Side-chain changes in a minibinder against a Helotiales protein

The target was a fungal-type protein kinase domain-containing protein from Helotiales, possibly just one domain of it, with this sequence: MKDSATAQWNIHINSSDLIKLKTGFESADMNDRWDITPKEADENGIIYIHISRSWTQEDHFILALKLNEEDGAEITSITWDQTVGEYRRDEESAKKQVVAVCRMMLECEFEALPFYDLRVLWSSRR

The starting design was a 75-residue minibinder: QPPLKYLSKEIAVKVVRAGEENPEKFIDIVNNLIDSTVLSDEVKEELKEEVKEHYRLFGDYEDVLMLVWKALQNQ

In silico complex, binder last:
């Protein structure tokens, strides 16, 4: 990650989405665009999920998860690469884009969040 | 050099790294890659327009190269 930024998010995800994020996604061929790699919890119990481009292995998003006592987890923060080609990715775009990627690659629900159209999300960079 | 029938990961990564070093030249580098393929002149011109529009909208190097990869897979 070359030009990182971090923002608090503090959204809840259910147990189904947590399981999918902790399972991750390992790309098998060039048609798979992303790798999603869960890391072991740190000394504070925070689980980091790295969302990387499959060809270059560059991290574009990192989600910090704190396990919920009852069910699922909180995504406490997002760290993202602000540089995408000649464009800058802001906090709003990063949050929507990582949700769309996790829905596409892991079939995560993110039931509290609206549908995000990937074409509209990226075009807002203009 | 024989025309490219497929886009290897090694070539794709090299093109991405070249774009990272010189982002304003990325589309030119991709157009040169397209010209080096076995695709017909008509498909090459259509692909160059698609690549340019996709990069303008999304700005992602790997997604742009995915378009070239898919075109060669479907020839």
């Amino acid at each position: 990650m070359k030009d990182s930024a971090t923002a608090q998010w503090n959204i809840h995800i259910n147990s189904s989405d947590l399981i999918k994020l902790k399972t991750g996604f390992e790309s098998a061929d060039m048609n798979d665009r992303w790798d999603i790699t869960p890391k072991e919890a740190d000394e504070n119990g925070i689980i980091y999920i790295h969302i990387s481009r499959s060809w270059t292995q560059e991290d574009h998003f990192i989600l910090a998860l704190k396990l919920n006592e009852e069910d699922g987890a909180e995504i406490t923060s997002i760290t993202w690469d602000q540089t995408v080609g000649e464009y800058r990715r802001d906090e709003e775009s990063a949050k929507k884009q990582v949700v769309a990627v996790c829905r596409m690659m892991l079939e995560c629900e993110f039931e509290a969040l609206p549908f995000y159209d990937l074409r509209v999300l990226w075009s807002s960079r203009r | 050099q024989p025309p490219l029938k497929y886009l290897s990961k090694e070539i794709a990564v090299k093109v991405v790294r070249a774009g990272e070093e010189n982002p304003e030249k990325f589309i030119d580098i991709v157009n040169n890659l397209i010209d080096s393929t076995v695709l017909s002149d008509e498909v090459k011109e259509e692909l160059k327009e698609e690549v340019k529009e996709h990069y303008r909208l999304f700005g992602d190097y790997e997604d742009v190269l995915m378009l070239v990869w898919k075109a060669l897979q479907n020839q």

The site consisted mostly of target loops. Met30 and Trp55 offered nonpolar surface, Asn31, Ser54 and Thr56 offered polar groups, and Arg33 and the strand residue Arg53 supplied positive charge. The binder laid its first and fourth helices against this region, while its third helix and the following loop met the target's Gly85 to Tyr87.

All structures and outcomes here came from computed predictions, and no affinity was measured. Each variant was compared with the reference, meaning the best design up to that point.

The first trial changed Glu62→Phe in the binder's fourth helix, and predicted engagement with the target faded. The glutamate had rested against the target's Arg53 and Thr56, hydrogen bonding to Thr56 and to the backbone of Trp55. The variant could not be placed reliably, but a phenyl ring cannot make those bonds, which probably contributed to the loss.

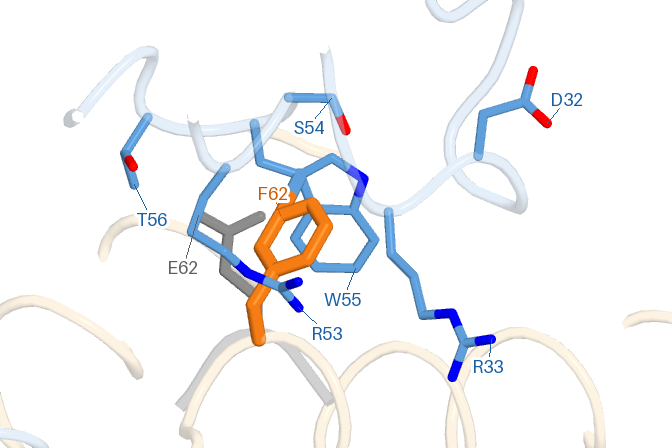
Glu62→Phe near the target's Arg53, Trp55 and Thr56, with the old side chain gray, the new one orange and target residues blue. Here and below, any dashes link polar atoms that lie close in one sampled model; the discussion ignores those that don't recur across predictions.

Binding-wise, the Glu20→Ile variant was predicted to be essentially unchanged. On the binder's first helix, Glu20 had formed a salt bridge with the target's Lys2, which isoleucine only grazed. The ion pair apparently added little, as is common where water competes for the charges.

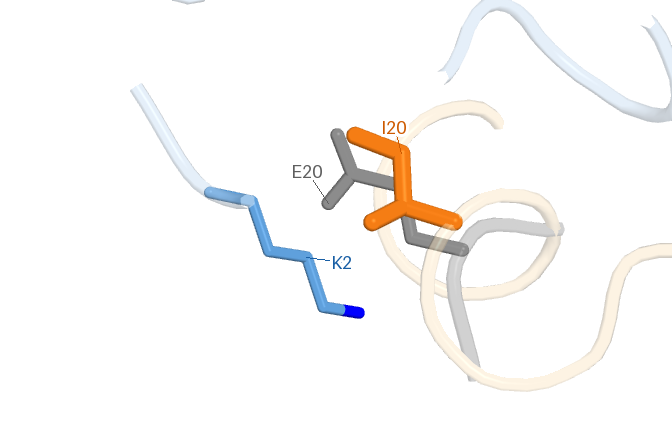
Glu20→Ile beside the target's Lys2.

Once Phe58→Glu was introduced into the third helix, the modelled interaction persisted much as before. Both residues hydrogen bonded to the target's Arg125 through their backbone, which may explain why such different side chains were interchangeable in this design.

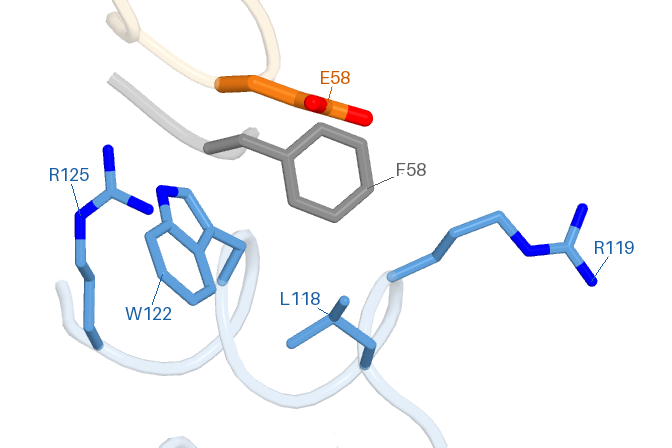
Phe58→Glu with the target's Arg119, Trp122 and Arg125.

With Met66→Gly in the fourth helix, predicted engagement remained about steady. Methionine had lain against the target's Met30, Asn31, Arg33 and Trp55, whereas glycine kept no lasting contact. The contacts did not explain why losing that packing cost so little.

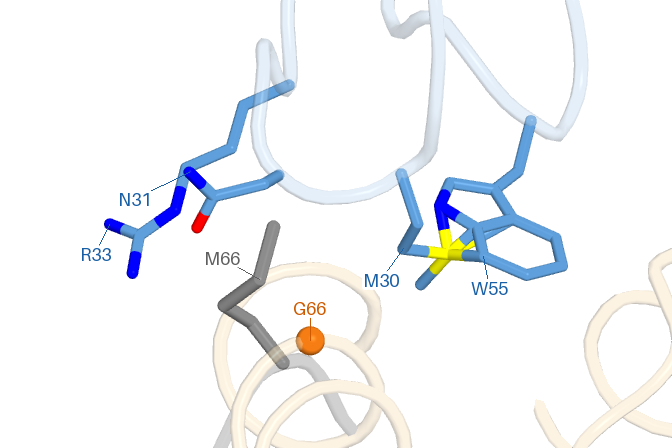
Met66→Gly with the target's Met30, Asn31, Arg33 and Trp55.

The Glu62→Lys variant was severely impaired in predicted binding, and no dependable placement emerged. Lysine cannot accept hydrogen bonds as glutamate does, and it would bring a positive charge close to the target's Arg53. Either could have hurt.

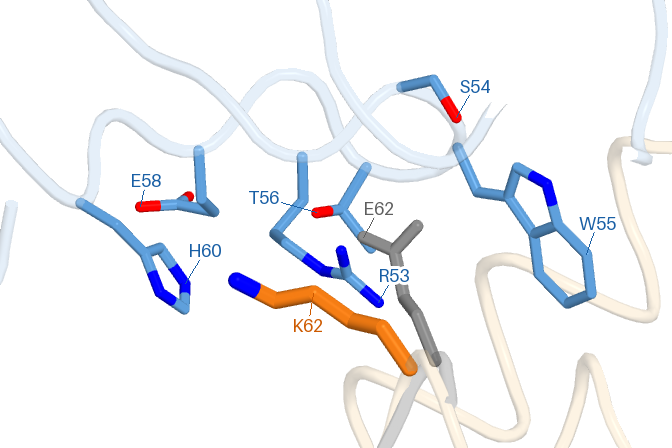
Glu62→Lys, laid onto the reference pose, near the target's Arg53, Trp55 and Thr56.

After Glu24→His in the second helix, the computed interaction stayed about the same. Each side chain merely brushed the target's Glu86, so there seemed little to gain or lose at this edge of the interface.

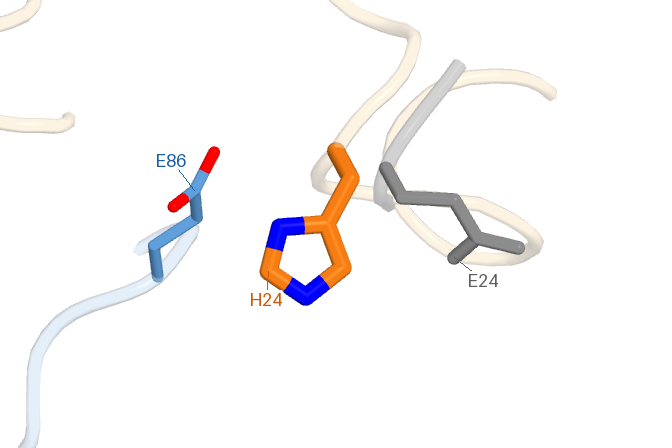
Glu24→His beside the target's Glu86.

The Gly59→Met variant's engagement was predicted to hold roughly level. In the loop before the binder's fourth helix, glycine had made a backbone-to-backbone hydrogen bond with the target's Gly85. Methionine instead leaned on the target's Glu86 and Tyr87, perhaps an even exchange. The starting design remained the reference.

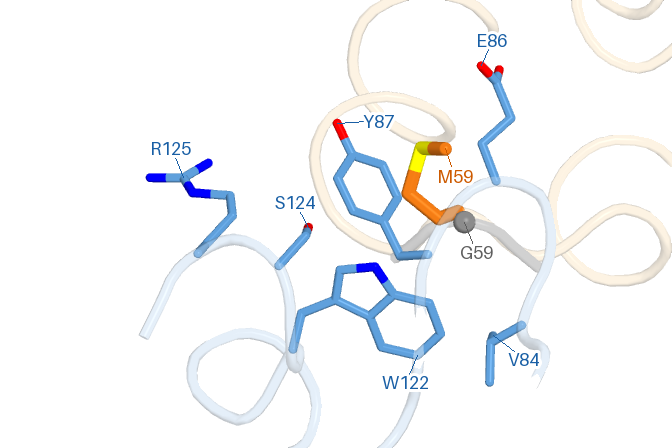
Gly59→Met with the target's Val84, Glu86 and Tyr87.

Binding-wise, the Trp69→Leu variant was predicted to be greatly improved, and it became the reference. The fourth-helix tryptophan had touched the target's Met30, Asn31 and Trp55, while leucine touched only Met30. Elsewhere, the binder's Gly59 gained a backbone hydrogen bond with the target's Glu86, and the binder's Val16 and Glu62 lost their contacts with the target's Thr56. The smaller side chain may have let the binder settle more comfortably, although the contacts alone did not account for so large a gain.

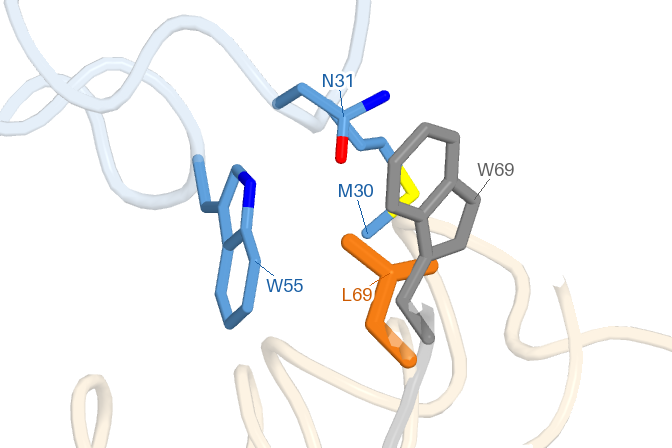
Trp69→Leu with the target's Met30, Asn31 and Trp55.

Once Ala12→Leu was introduced into the first helix, the predicted interaction weakened sharply. Alanine had sat directly against the target's Trp55, and the leucine variant had no trustworthy pose. There was probably room for a methyl group against that ring and little more.

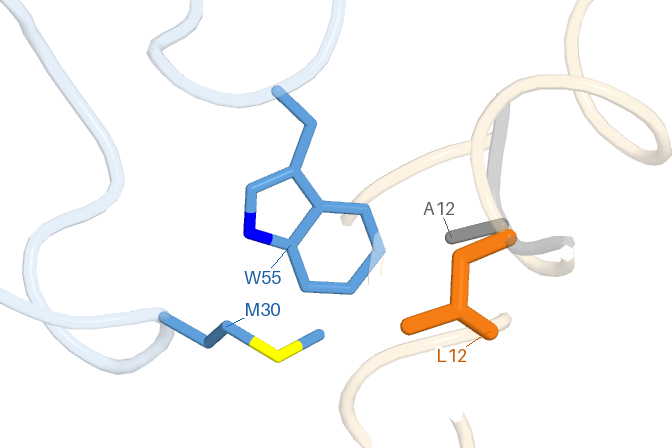
Ala12→Leu beside the target's Met30 and Trp55.

With Met66→His, predicted engagement intensified, and the change was carried forward with Leu69. Histidine lay against the target's Asn31, Arg33 and Trp55 just as methionine had in the reference. The difference appeared at the target's Thr56, where the binder's Val16 regained its packing and Glu62 its hydrogen bond. The ring may therefore have helped by adjusting how the helices sat.

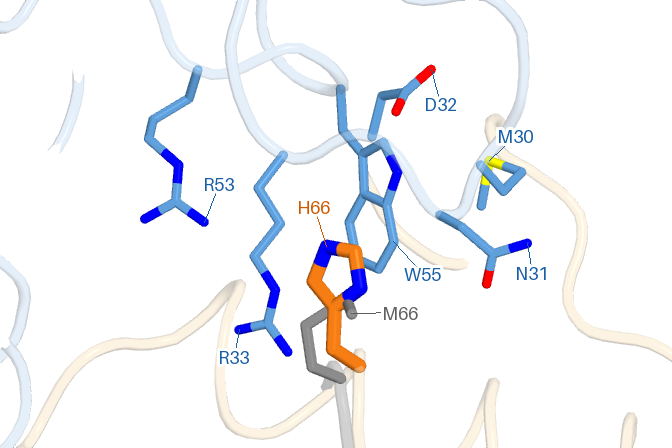
Met66→His with the target's Asn31, Arg33 and Trp55.

The variant combining Ala12→Pro, Phe58→Leu and Asp60→Asn was heavily impaired in predicted binding and could not be positioned with confidence. In the reference, Ala12 touched the target's Trp55, Phe58 now lay against its Arg119, Trp122 and Ser123, and the loop residue Asp60 paired with its Arg53 and touched its Val84. Proline could have distorted the first helix, leucine reduced the packing, or asparagine removed a useful charge. The trial did not separate these possibilities.

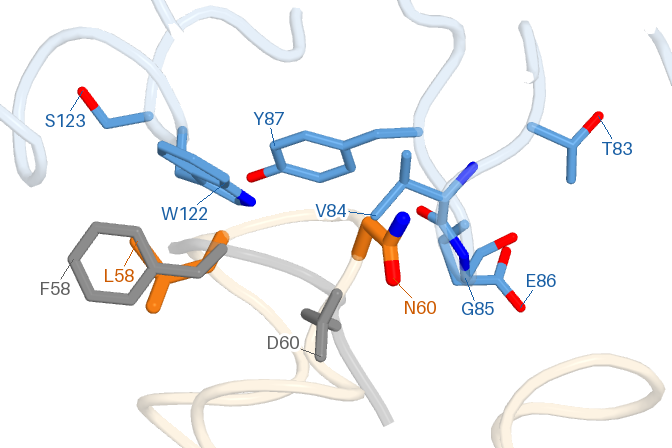
Phe58→Leu and Asp60→Asn, laid onto the reference pose, near the target's Val84, Trp122 and Ser123.

After Glu62→Ile, the modelled interaction weakened greatly, leaving the binder's placement uncertain. In this reference, glutamate packed against the target's Arg53 and Trp55, with a salt bridge to Arg53 and a hydrogen bond to Thr56. Isoleucine, nonpolar and branched near the backbone, probably suited neither the chemistry nor the shape of that spot.

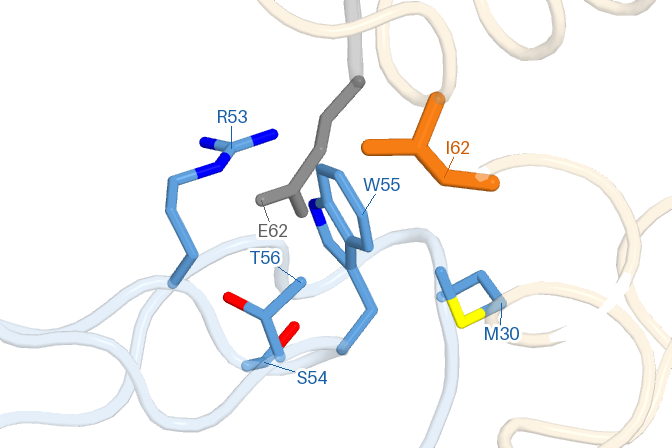
Glu62→Ile with the target's Arg53, Ser54, Trp55 and Thr56.

The Lys70→Leu variant's engagement was predicted to fade. From the fourth helix, lysine had hydrogen bonded to the target's Asn31, which leucine scarcely reached. Losing that polar contact was the simplest explanation.

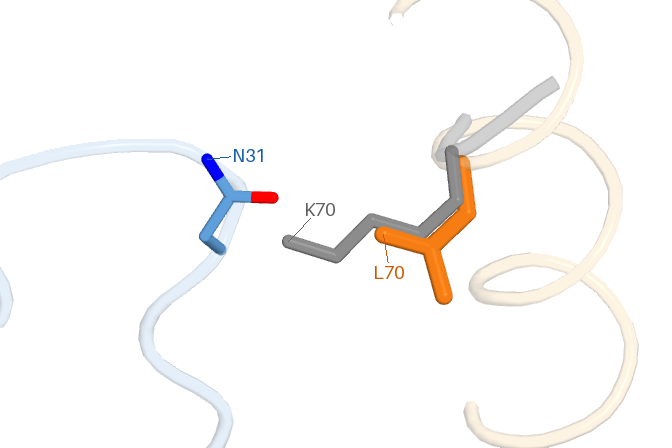
Lys70→Leu beside the target's Asn31.

With Leu57→Arg, Phe58→Leu and Glu62→Asp together, computed binding was badly impaired, and no reliable pose was found. On the third helix, Leu57 had made a backbone hydrogen bond to the target's Tyr87, and Phe58 had packed around the target's Trp122. Aspartate keeps the charge of Glu62 but is one carbon shorter, so it may have fallen short of the target's Arg53 and Thr56. No single change could be blamed.

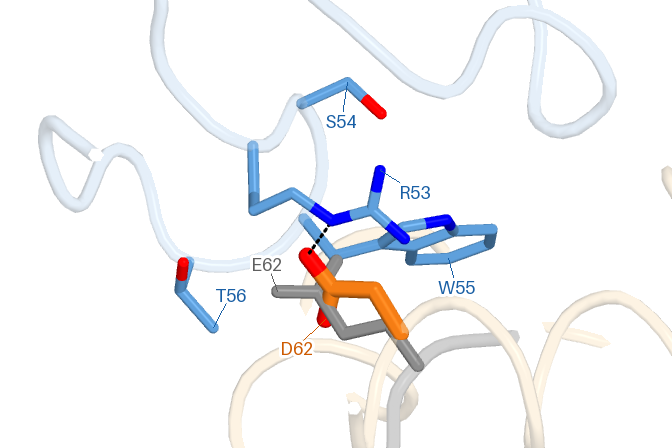
Glu62→Asp with the target's Arg53, Ser54, Trp55 and Thr56.

Once Ser8→Thr, Glu24→Lys and Glu62→Gln were introduced, the predicted interaction strengthened, and all three entered the reference. In a binder loop, Thr8 only skimmed the target's Met30, as serine had, while Lys24 came faintly into contact with the target's Glu86. Gln62 still lay against the target's Arg53 and Trp55, but traded the salt bridge and the Thr56 bond for hydrogen bonds to the target's Ser54 and Arg33 backbone. The binder's Asp60 also lost contact with the target's Val84. An amide can both donate and accept hydrogen bonds at glutamate's reach, which plausibly suited this spot, but its contribution was not isolated.

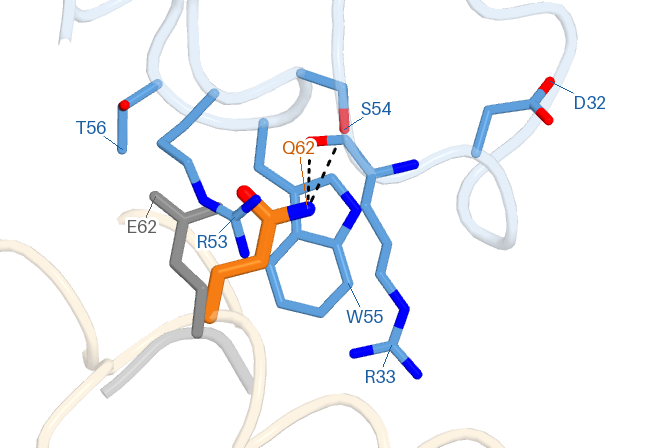
Glu62→Gln with the target's Arg33, Arg53, Ser54 and Trp55.

With His66→Phe, predicted engagement remained about steady, so the reference kept histidine. Phenylalanine held on to the target's Asn31 and Arg33 but lost Trp55. This suggested that a flat ring served here with or without histidine's polar nitrogens.

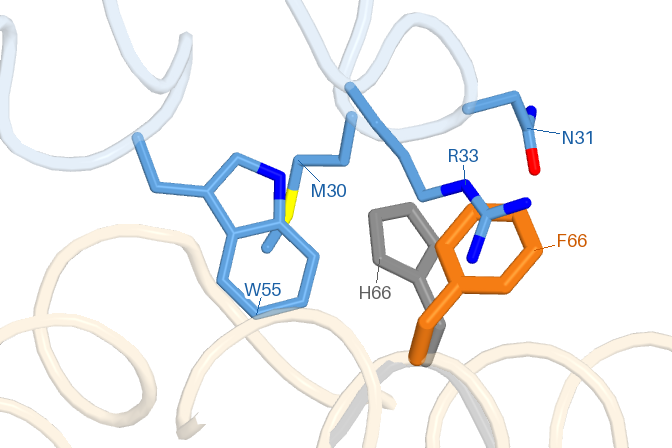
His66→Phe with the target's Asn31, Arg33 and Trp55.

The best design overall carried Ser8→Thr, Glu24→Lys, Glu62→Gln, Met66→His and Trp69→Leu. It ranked far above the start in predicted binding, with a confidently modelled interface and this sequence: QPPLKYLTKEIAVKVVRAGEENPKKFIDIVNNLIDSTVLSDEVKEELKEEVKEHYRLFGDYQDVLHLVLKALQNQ

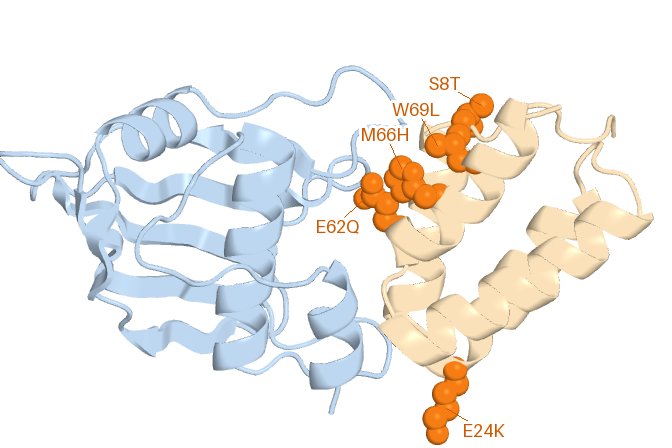
The whole final complex, with the target pale blue, the binder pale orange and the side chains that differ from the start as orange spheres.

Taken together, the predictions favored a binder that surrounded the target's Trp55 with Lys9, Ala12 and Val13 from its first helix and Gln62, Leu65 and His66 from its fourth. Bulk was unwelcome at two binder positions, with alanine far ahead of leucine at 12 and leucine far ahead of tryptophan at 69. Position 66 did best with a ring, although glycine had matched methionine in the starting design.

At binder position 62, the predictions favored a polar side chain with the reach of glutamate or glutamine, and a negative charge was not required. They argued against phenylalanine and especially isoleucine or lysine there. Aspartate at 62 and proline at 12 remained suspect, having appeared only alongside other changes. The best design also kept Asp60 and Asp63 facing the target's Arg53, with Asp63 reaching Arg33 too, though neither was tested alone, and lysine was preferred to leucine at 70, near the target's Asn31. Binder positions 20, 24, 58 and 59 tolerated the single changes tried in the starting design, so the clearest predicted preferences lay in fit and hydrogen bonding around the target's Trp55 and Asn31.